# Substitutions in a minibinder against CsoR

The target was the copper-sensing transcriptional repressor CsoR from Bacillota.

Target sequence: MLNEHEQANIKTRLRKISGQINGIEKMVDEKRYCVDVLQQVMAARSALNQVALIILESHTKSCVVTAIQENRTEESVKELVDVLARFTK

Starting binder sequence: SSLSDKDIKNLAFAIFVGDLVRRFRDYMEKNEDEDEGLSEEEAKELLEELFEDAKKEAKERVEEIVKEHGGNSELVEYELTKLVRLFKDFLN

Predicted complex (target, then binder):
């Protein structure tokens, strides 16, 4: 579960990415040089990856706390493995 | 006072997972320009390597904490070995 601070941070990052995507669409409409468009696409991808890693880190903290508090290590391990495997695909 | 067996188990778990996720994050950031994801087999191999690397780092760090605060230092290797096996079992 994301706390209020994490939520605000992620939303701010997503708003910036939305602007990046809109800008890329405009560059395509304007028939801008393909390499310049590619660079902006790669920047947006990198920004999304950072959001994903922030969410992963927050989820991991929750899994650790839950495992310790509820003595449910095996369930937390299964959850973490499933999440990490999804990130690699 | 000295760390209980339960304290050592919880410490090993927390430090292992923290280090594992940091290593995973480092891999993903280093390889963010890759257009293709890993195959299922490649992902398993990567994750197993990360589990072993995280175990080595966590062992060193937890043993130092136990040395400083007291407790059953032999339990550190035992708990981390169990943990890595559990992670690998769910991976397969």
């Amino acid at each position: 579960m994301l706390n209020e601070h994490e939520q605000a941070n992620i939303k701010t990052r997503l708003r910036k990415i939305s602007g990046q995507i809109n800008g890329i669409e405009k560059m395509v409409d304007e028939k801008r040089y393909c390499v310049d468009v590619l660079q902006q696409v790669m920047a947006a991808r990198s920004a999304l990856n950072q959001v994903a890693l922030i969410i992963l880190e927050s989820h991991t903290k929750s899994c650790v706390v839950t495992a310790i508090q509820e003595n449910r290590t095996e369930e937390s391990v299964k959850e973490l493995v499933d999440v990490l495997a999804r990130f690699t695909k | 006072s000295s760390l209980s067996d339960k304290d050592i188990k919880n410490l090993a778990f927390a430090i292992f997972v923290g280090d594992l996720v940091r290593r995973f994050r480092d891999y993903m950031e280093k390889n963010e320009d890759e257009d293709e994801g890993l195959s299922e087999e490649e992902a398993k191999e990567l994750l197993e390597e990360l589990f072993e690397d995280a175990k080595k780092e966590a062992k060193e760090r937890v043993e130092e904490i136990v040395k400083e605060h007291g407790g059953n230092s032999e339990l550190v290797e035992y708990e981390l070995t169990k943990l890595v096996r559990l992670f690998k079992d769910f991976l397969n």

None of these binders was made or assayed, so all structures and effects on binding are computational predictions.

## The first and third binder helices

The first variant combined F24V and M28A in the binder's first helix. Phe24 had rested against target Leu56, Leu84, Phe87 and Thr88, and Met28 against target Leu53 and Phe87. Predicted binding was essentially unchanged, and the starting design remained the baseline. Val24 reached only target Leu84, and Ala28 made faint contacts. New contacts, including binder Val21 with target Leu56, may have compensated.

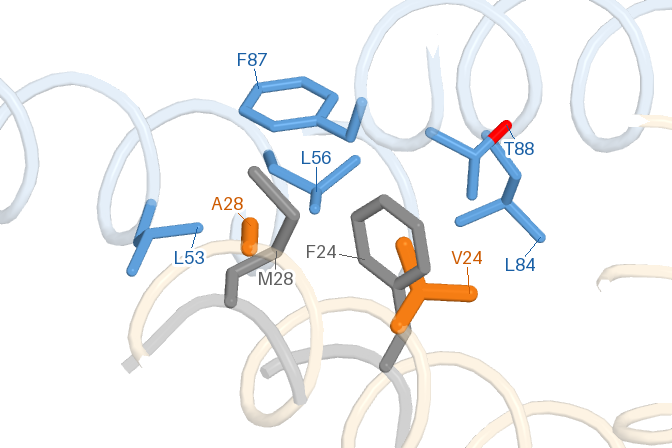
F24V and M28A beside target Leu53, Leu56, Leu84, Phe87 and Thr88, with old side chains gray, new ones orange and target residues blue. Only one of the repeated predictions is pictured each time, with dashes for its possible hydrogen bonds; only those that persist from model to model count as bonds in the text.

In the third helix, F87W and F90S replaced binder phenylalanines that both touched target Val77 and Val81, with Phe90 also reaching Glu74 and Lys78. The variant scored below the baseline. No reliable complex was modelled; tryptophan may have been too bulky, or serine too small and polar, for this patch.

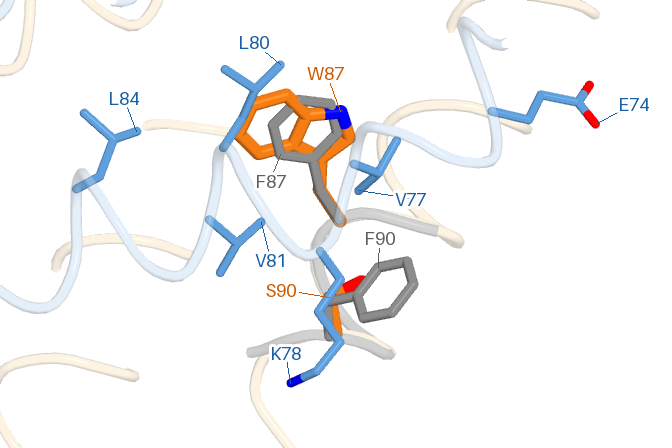
F87W and F90S near target Glu74, Val77, Lys78 and Val81.

V21N and F24P altered binder Val21, which lay against target Thr60, and Phe24, in its hydrophobic site around target Leu84. Predicted affinity was lower. The binder's position was uncertain, plausibly because proline disrupts a helix and asparagine brings an amide onto a nonpolar face.

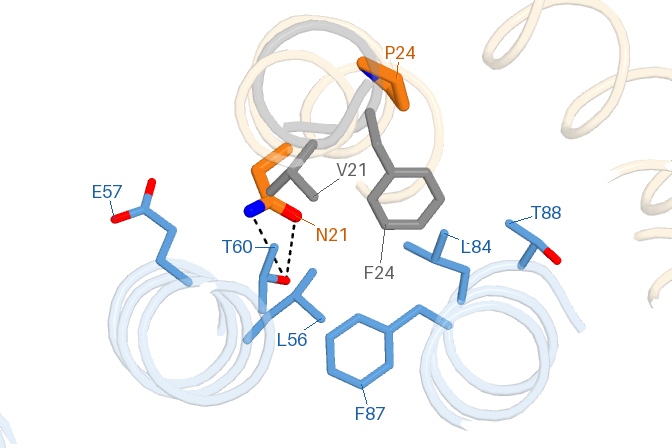
F24P and V21N near target Leu56, Thr60, Leu84 and Phe87.

## The middle of the interface and the binder's loop

E29I was paired with E40D. Binder Glu29 had hydrogen-bonded to target Gln50 and leaned on Leu53, while Glu40, in the second helix, had no consistent partner. The result was a predicted gain, and this variant became the baseline. Ile29 kept the contact with target Leu53 without the hydrogen bond, and Asp40 formed a salt bridge with target Lys89. Either the better hydrophobic match or the new charge pair could have been responsible.

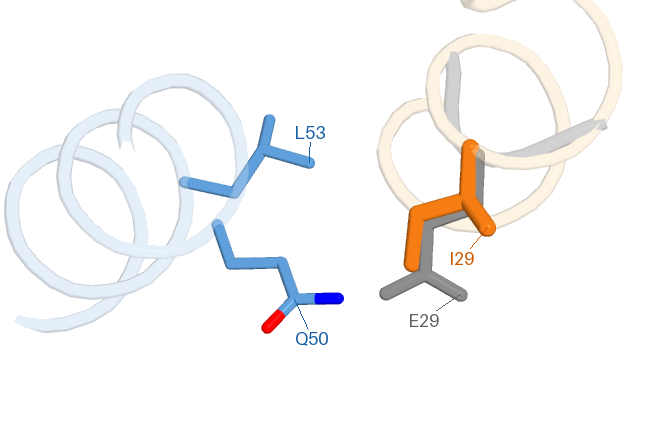
E29I beside target Gln50 and Leu53.

The next variant carried F24Y, L38M and L83F. Binder Phe24 occupied its hydrophobic site, Leu38 in the loop touched target Thr88 and shared a backbone hydrogen bond with it, and Leu83 only grazed target Thr73 and Val77. Predicted binding was reduced. Tyr24 hydrogen-bonded to target Thr88 and the backbone of target Phe87, but Met38 lost the loop's backbone bond and Phe83 stayed marginal. The new bonds may not have repaid the cost of burying a hydroxyl or loosening the loop.

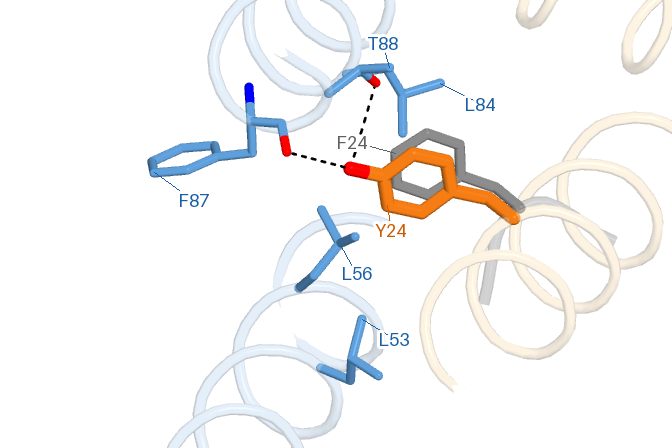
F24Y among target Leu53, Leu56, Leu84, Phe87 and Thr88.

L20I and L38F changed the binder leucines that touched target Leu84 and Thr88, respectively. A predicted loss followed. Phe38 preserved the loop's contacts, whereas Ile20 scarcely reached target Leu84 and binder Met28 parted from target Leu53. This suggested poorer seating of the first helix, although neither substitution was tried alone.

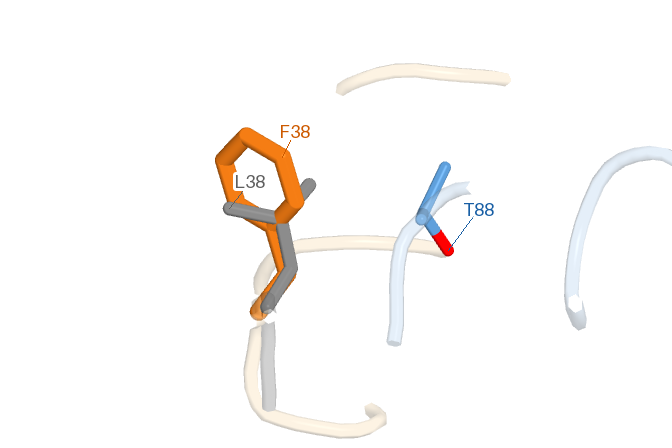
L38F beside target Thr88.

A14G, L47I and F87W were introduced together. Binder Ala14 had skimmed target Val64, Leu47 had covered Leu84 and Ala85, and binder Phe87 had met Val77, Leu80 and Val81. Predicted affinity was far lower, with no dependable binding geometry. Both variants containing Trp87 behaved this way structurally, consistent with crowding, though glycine and isoleucine could also have disturbed their helices.

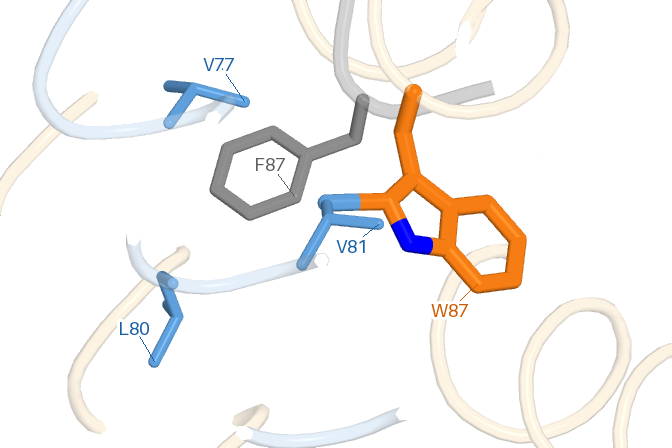
F87W near target Val77, Leu80 and Val81.

F24V was then combined with D40Y and A43Y. Besides binder Phe24 in its hydrophobic site, these replaced Asp40, the partner of target Lys89, and Ala43, which touched target Thr88. This produced a large predicted loss. The salt bridge vanished, Tyr43 lay against target Lys89, and binder Leu38 lost its hold on Thr88. Val24 again reached only target Leu84, but it had been tolerated earlier, so the tyrosines seemed likelier causes.

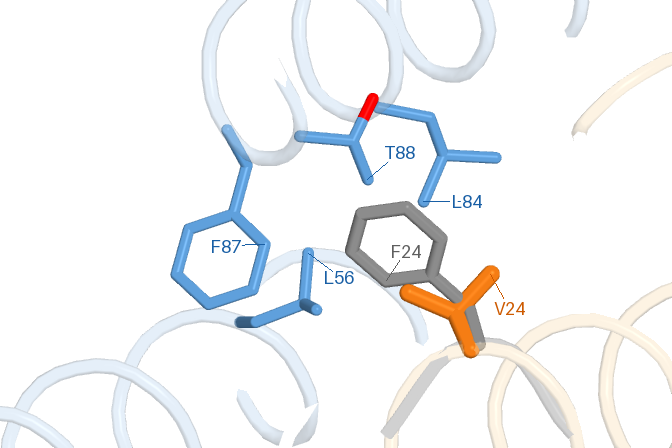
F24V near target Leu56, Leu84, Phe87 and Thr88.

Another variant joined F24V to G37A and F87A. Binder Phe24 and Phe87 filled their sites around target Leu84 and Val81, while Gly37 brushed target Thr88 and Lys89. It scored below the baseline. Val24 and Ala87 covered less of the target, and binder Leu38 and Ala43 both left Thr88. Replacing the flexible glycine may have strained the loop, a cost perhaps not offset by gains such as binder Lys9 pairing with target Glu74.

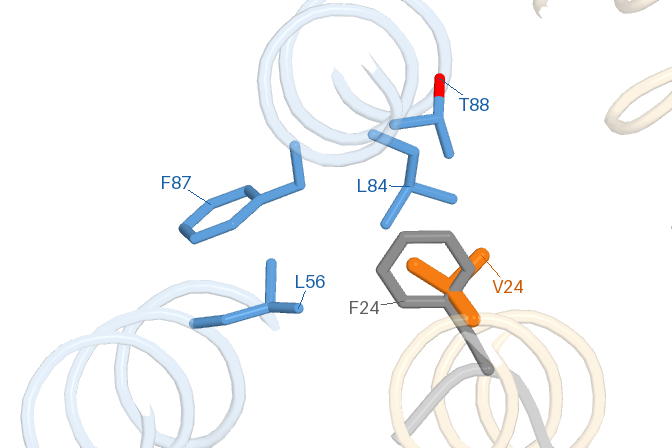
F24V shown with target Leu56, Leu84, Phe87 and Thr88.

R25K, A43G and F87A spanned all three helices. Binder Arg25 had touched target Leu53 and paired with Glu57, Ala43 had touched Thr88, and binder Phe87 had covered Val77, Leu80 and Val81. Predicted binding was improved, and all three were carried forward. Lys25 retained the arginine's contacts, while Gly43 and Ala87 made only light ones. Binder Phe13 gained target Ser76 and Val77, and Val21 gained Leu56, so removing bulk may have let the first helix settle closer. Similar gains had accompanied F87A in the preceding variant, however, so they did not fully explain the result.

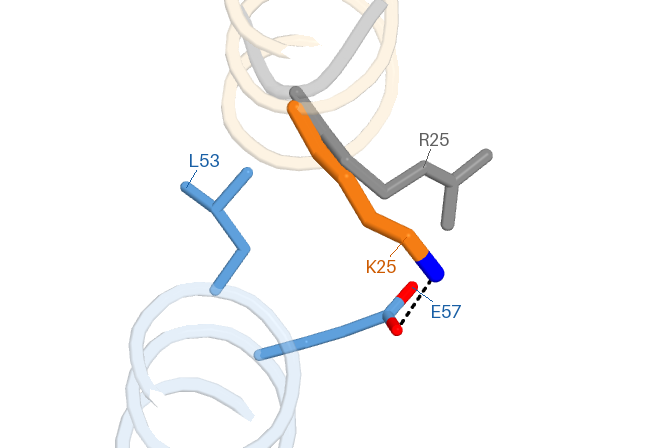
R25K beside target Leu53 and Glu57.

M28V and L86I replaced binder Met28, which lay on target Leu53, and Leu86, which lay on Glu74 and Val77. Predicted affinity was higher, making this the new baseline. Val28 kept its partner, Ile86 touched target Glu74 and Lys78, and binder Glu32 gained a backbone hydrogen bond with target Arg45. Binder Phe90 traded target Val77 for Val81. The compact, branched side chains may have permitted a closer fit, but their contributions could not be separated.

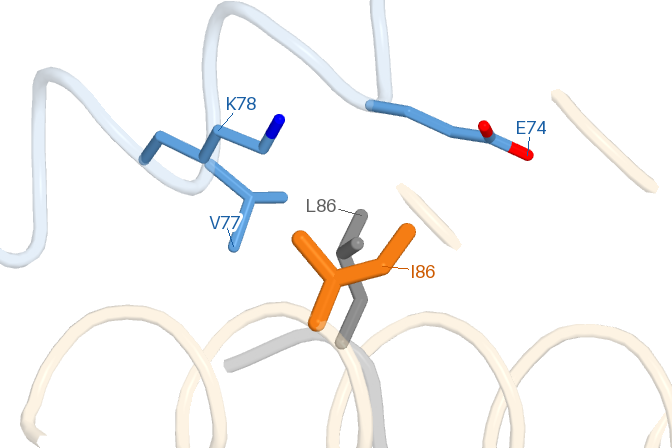
L86I near target Glu74, Val77 and Lys78.

F24V was next paired with L38N. Binder Phe24 still contacted target Leu56, Leu84, Phe87 and Thr88, and Leu38 still held Thr88 through side-chain contact and a backbone bond. The variant scored above the baseline and replaced it. Val24 now reached target Phe87 as well as Leu84, while Asn38 hydrogen-bonded to the backbone of Thr88 and touched Lys89. Binder Val21 gained target Leu84, Tyr27 gained Thr88, and Lys9 paired with Glu74. Given its mixed history, Val24 probably depended on neighbors filling the vacated space and on a loop that stayed attached.

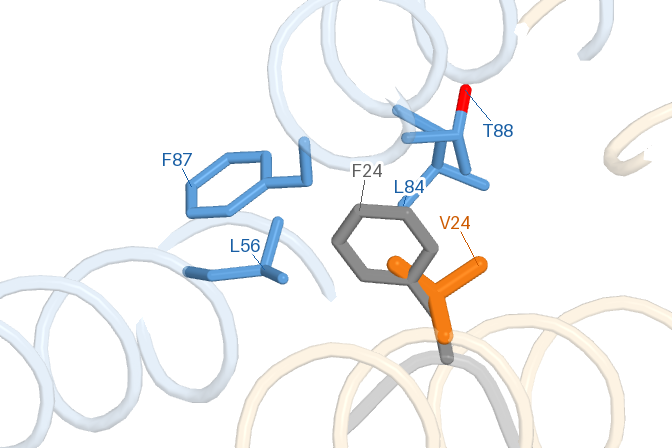
F24V with target Leu56, Leu84, Phe87 and Thr88.

G18L and D35V placed hydrophobic side chains at binder positions that had no steady target contact in the baseline. Predicted binding was about the same, and neither was retained. Leu18 just grazed target Thr60 and Val35 grazed Arg45, probably burying too little surface to matter.

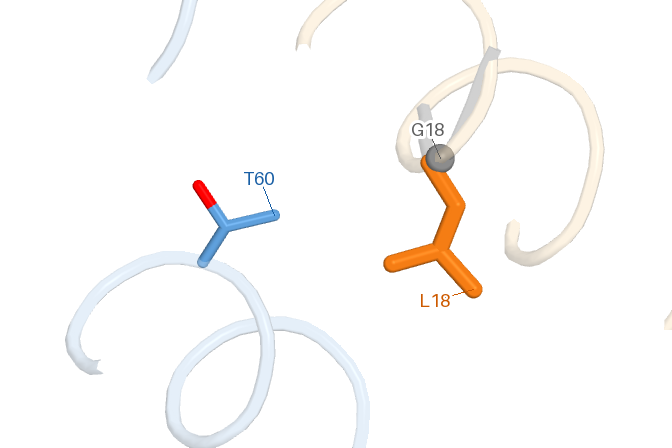
G18L beside target Thr60.

V17I, V24A and I29T all fell in the first helix. Binder Val17 had touched target Val64 and Leu80, Val24 had touched Leu84 and Phe87, and Ile29 had touched Leu53. Predicted binding was sharply reduced. Ile17 kept its partners, but Ala24 and Thr29 hardly reached the target. Binder Val28 also left target Leu53, and Asn38 and Gly43 lost contacts with target Lys89 and Thr88. Too little hydrophobic bulk probably remained in the middle of the interface.

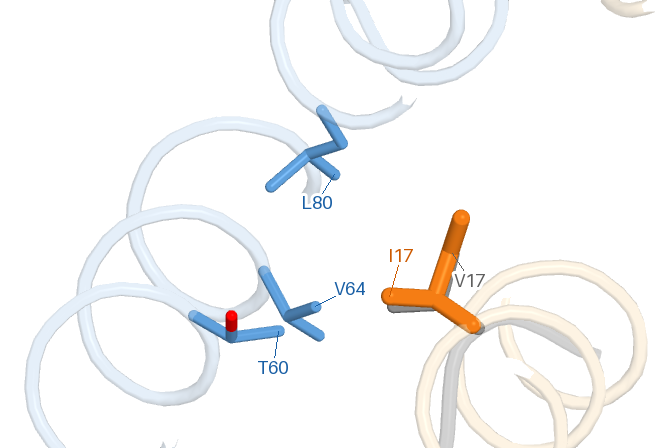
V17I near target Thr60, Val64 and Leu80.

## The target surface from Val64 to Thr88

K82R and F90T altered binder Lys82, which touched and formed a salt bridge with target Glu74, and Phe90, which lay across Lys78, Val81 and Asp82. There was no clear predicted change, and the baseline stood. Arg82 preserved the salt bridge and Thr90 still met target Lys78 and Val81, suggesting that an aromatic ring was dispensable here. Binder Lys9 lost its pairing with target Glu74, but an unfavorable approach of binder Glu79 to that residue also disappeared.

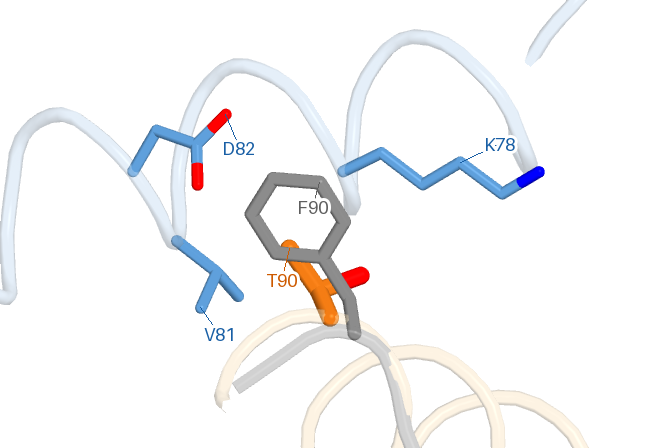
F90T beside target Lys78, Val81 and Asp82.

F13Q, G43Q and L47A came next. Binder Phe13 had nestled among target Val64, Ala67, Ile68, Thr73, Ser76 and Val77; Gly43 had made a backbone hydrogen bond with Thr88; and Leu47 had covered Leu84, Ala85 and Thr88. The variant scored far below the baseline and could not be placed reliably on the target. Likely causes were the removal of hydrophobic anchors and the added bulk at a close backbone approach.

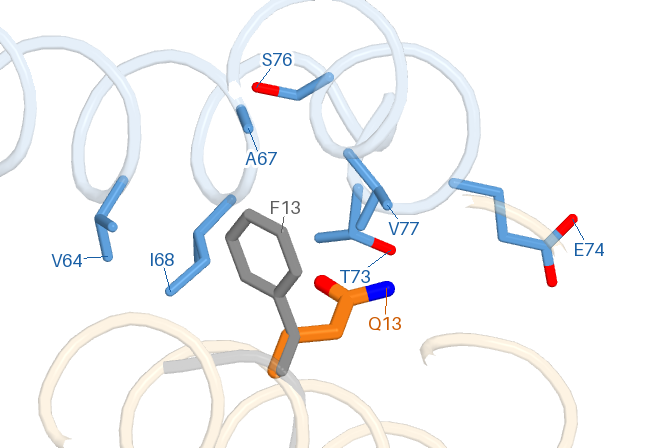
F13Q, laid onto the earlier design's pose, near target Val64, Ala67, Ile68, Thr73, Ser76 and Val77.

K6F and F51L replaced binder Lys6, which skimmed target Asn71, and Phe51, which touched Val81. Predicted affinity was effectively unchanged, so the baseline was kept. Phe6 remained peripheral, Leu51 made only slight contact with target Val81, and small gains and losses occurred nearby. Neither position appeared to carry much of the interface.

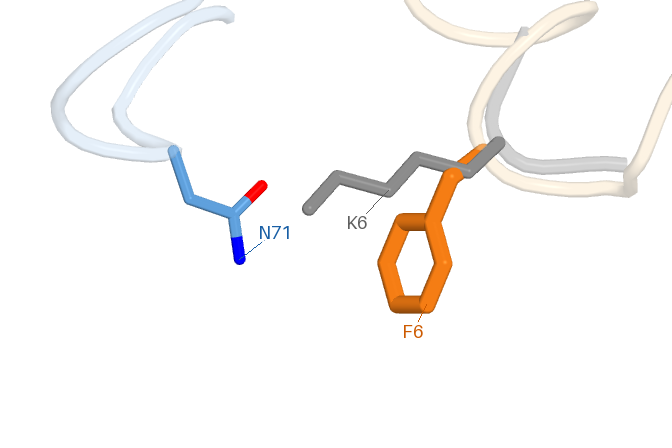
K6F beside target Asn71.

N10D, L83A and I86H changed binder Asn10, which lay against target Ile68; Leu83, which brushed Val77; and Ile86, which touched Glu74 and Lys78. The outcome was a predicted loss. Asp10 and Ala83 kept much the same contacts, while His86 only grazed target Glu74 and Val77. Looser packing at binder position 86 was one possible cause, as was a new charge beside target Ile68.

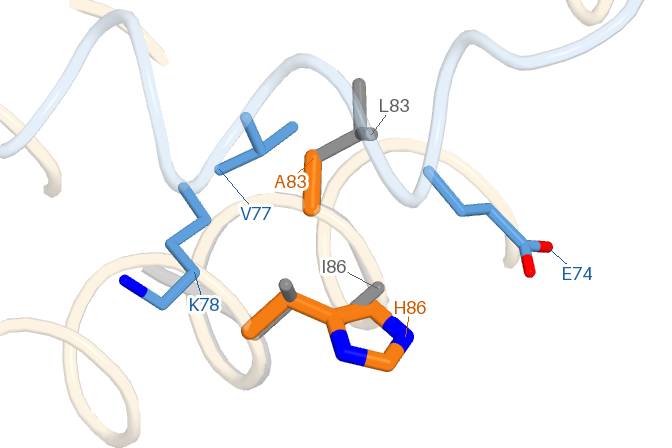
I86H and L83A near target Glu74, Val77 and Lys78.

F13L, A14L and L83E replaced binder Phe13, in its site between target Val64 and Val77, along with Ala14, which skimmed Val64 and Ile68, and Leu83, which skimmed Val77. Predicted affinity fell steeply, and no trustworthy complex emerged. Leu13 may have underfilled the site, Leu14 may have crowded it, and Glu83 would have put a charge near a hydrophobic surface.

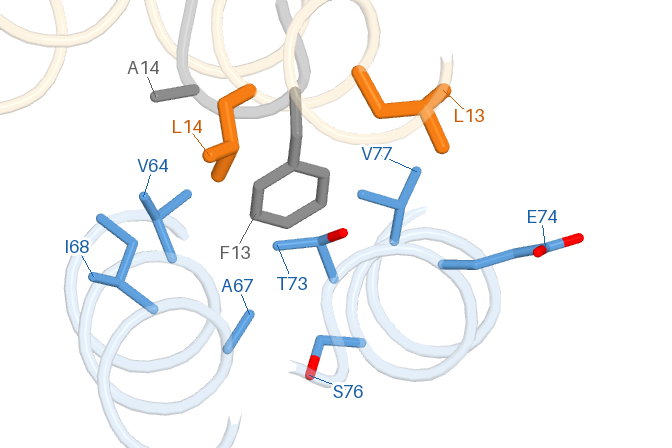
F13L and A14L near target Val64, Ala67, Ile68, Thr73 and Val77.

## The complete interface

The best design was the baseline established by F24V and L38N, which also carried R25K, M28V, E29I, E40D, A43G, L86I and F87A. It scored far above the starting design, and its interface was modelled with confidence.

Final binder sequence: SSLSDKDIKNLAFAIFVGDLVRRVKDYVIKNEDEDEGNSDEEGKELLEELFEDAKKEAKERVEEIVKEHGGNSELVEYELTKLVRIAKDFLN

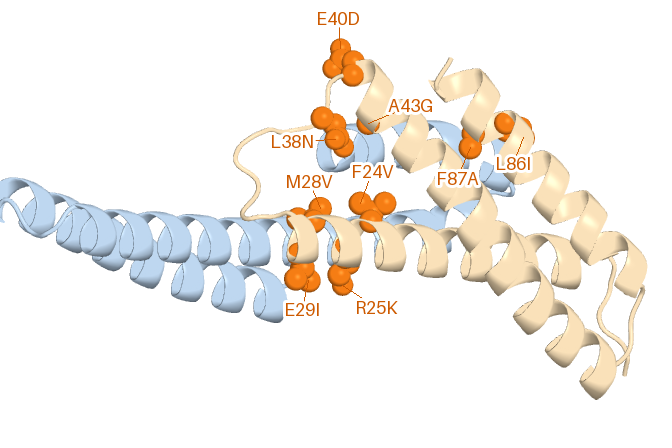
The final complex, with the target pale blue, the binder pale orange and side chains that differ from the start shown as orange spheres.

The predictions favored a continuous hydrophobic face on the binder's first helix: an aromatic Phe13 between target Val64 and Val77, aliphatic Val17, Leu20, Val21 and Val24 along target Leu56, Val64, Leu80, Leu84 and Phe87, and Val28 and Ile29 over target Leu53. Binder Leu47 extended this face over target Leu84 and Ala85, and Ile86 suited the edge near target Glu74 and Lys78. Fit appeared to matter more than size, since smaller residues at binder positions 24 and 87 accompanied predicted gains only in certain combinations.

At the rim, the predictions favored complementary charges: binder Lys25 with target Glu57, Asp33 with Arg45, Asp40 with Lys89, and Lys9 and Lys82 with Glu74, although the Lys9 pairing seemed dispensable. Near target Thr88, they favored a hydrogen-bonding Asn38 and a minimal Gly43 on the binder.

They disfavored variants that replaced binder Phe13 or Leu47, put tryptophan at 87, large residues at 43 or proline in the first helix, or thinned positions 24 and 29 together. Hydrophobic additions at the periphery brought no predicted gain. Because every variant combined substitutions, these preferences remained inferences about groups of changes.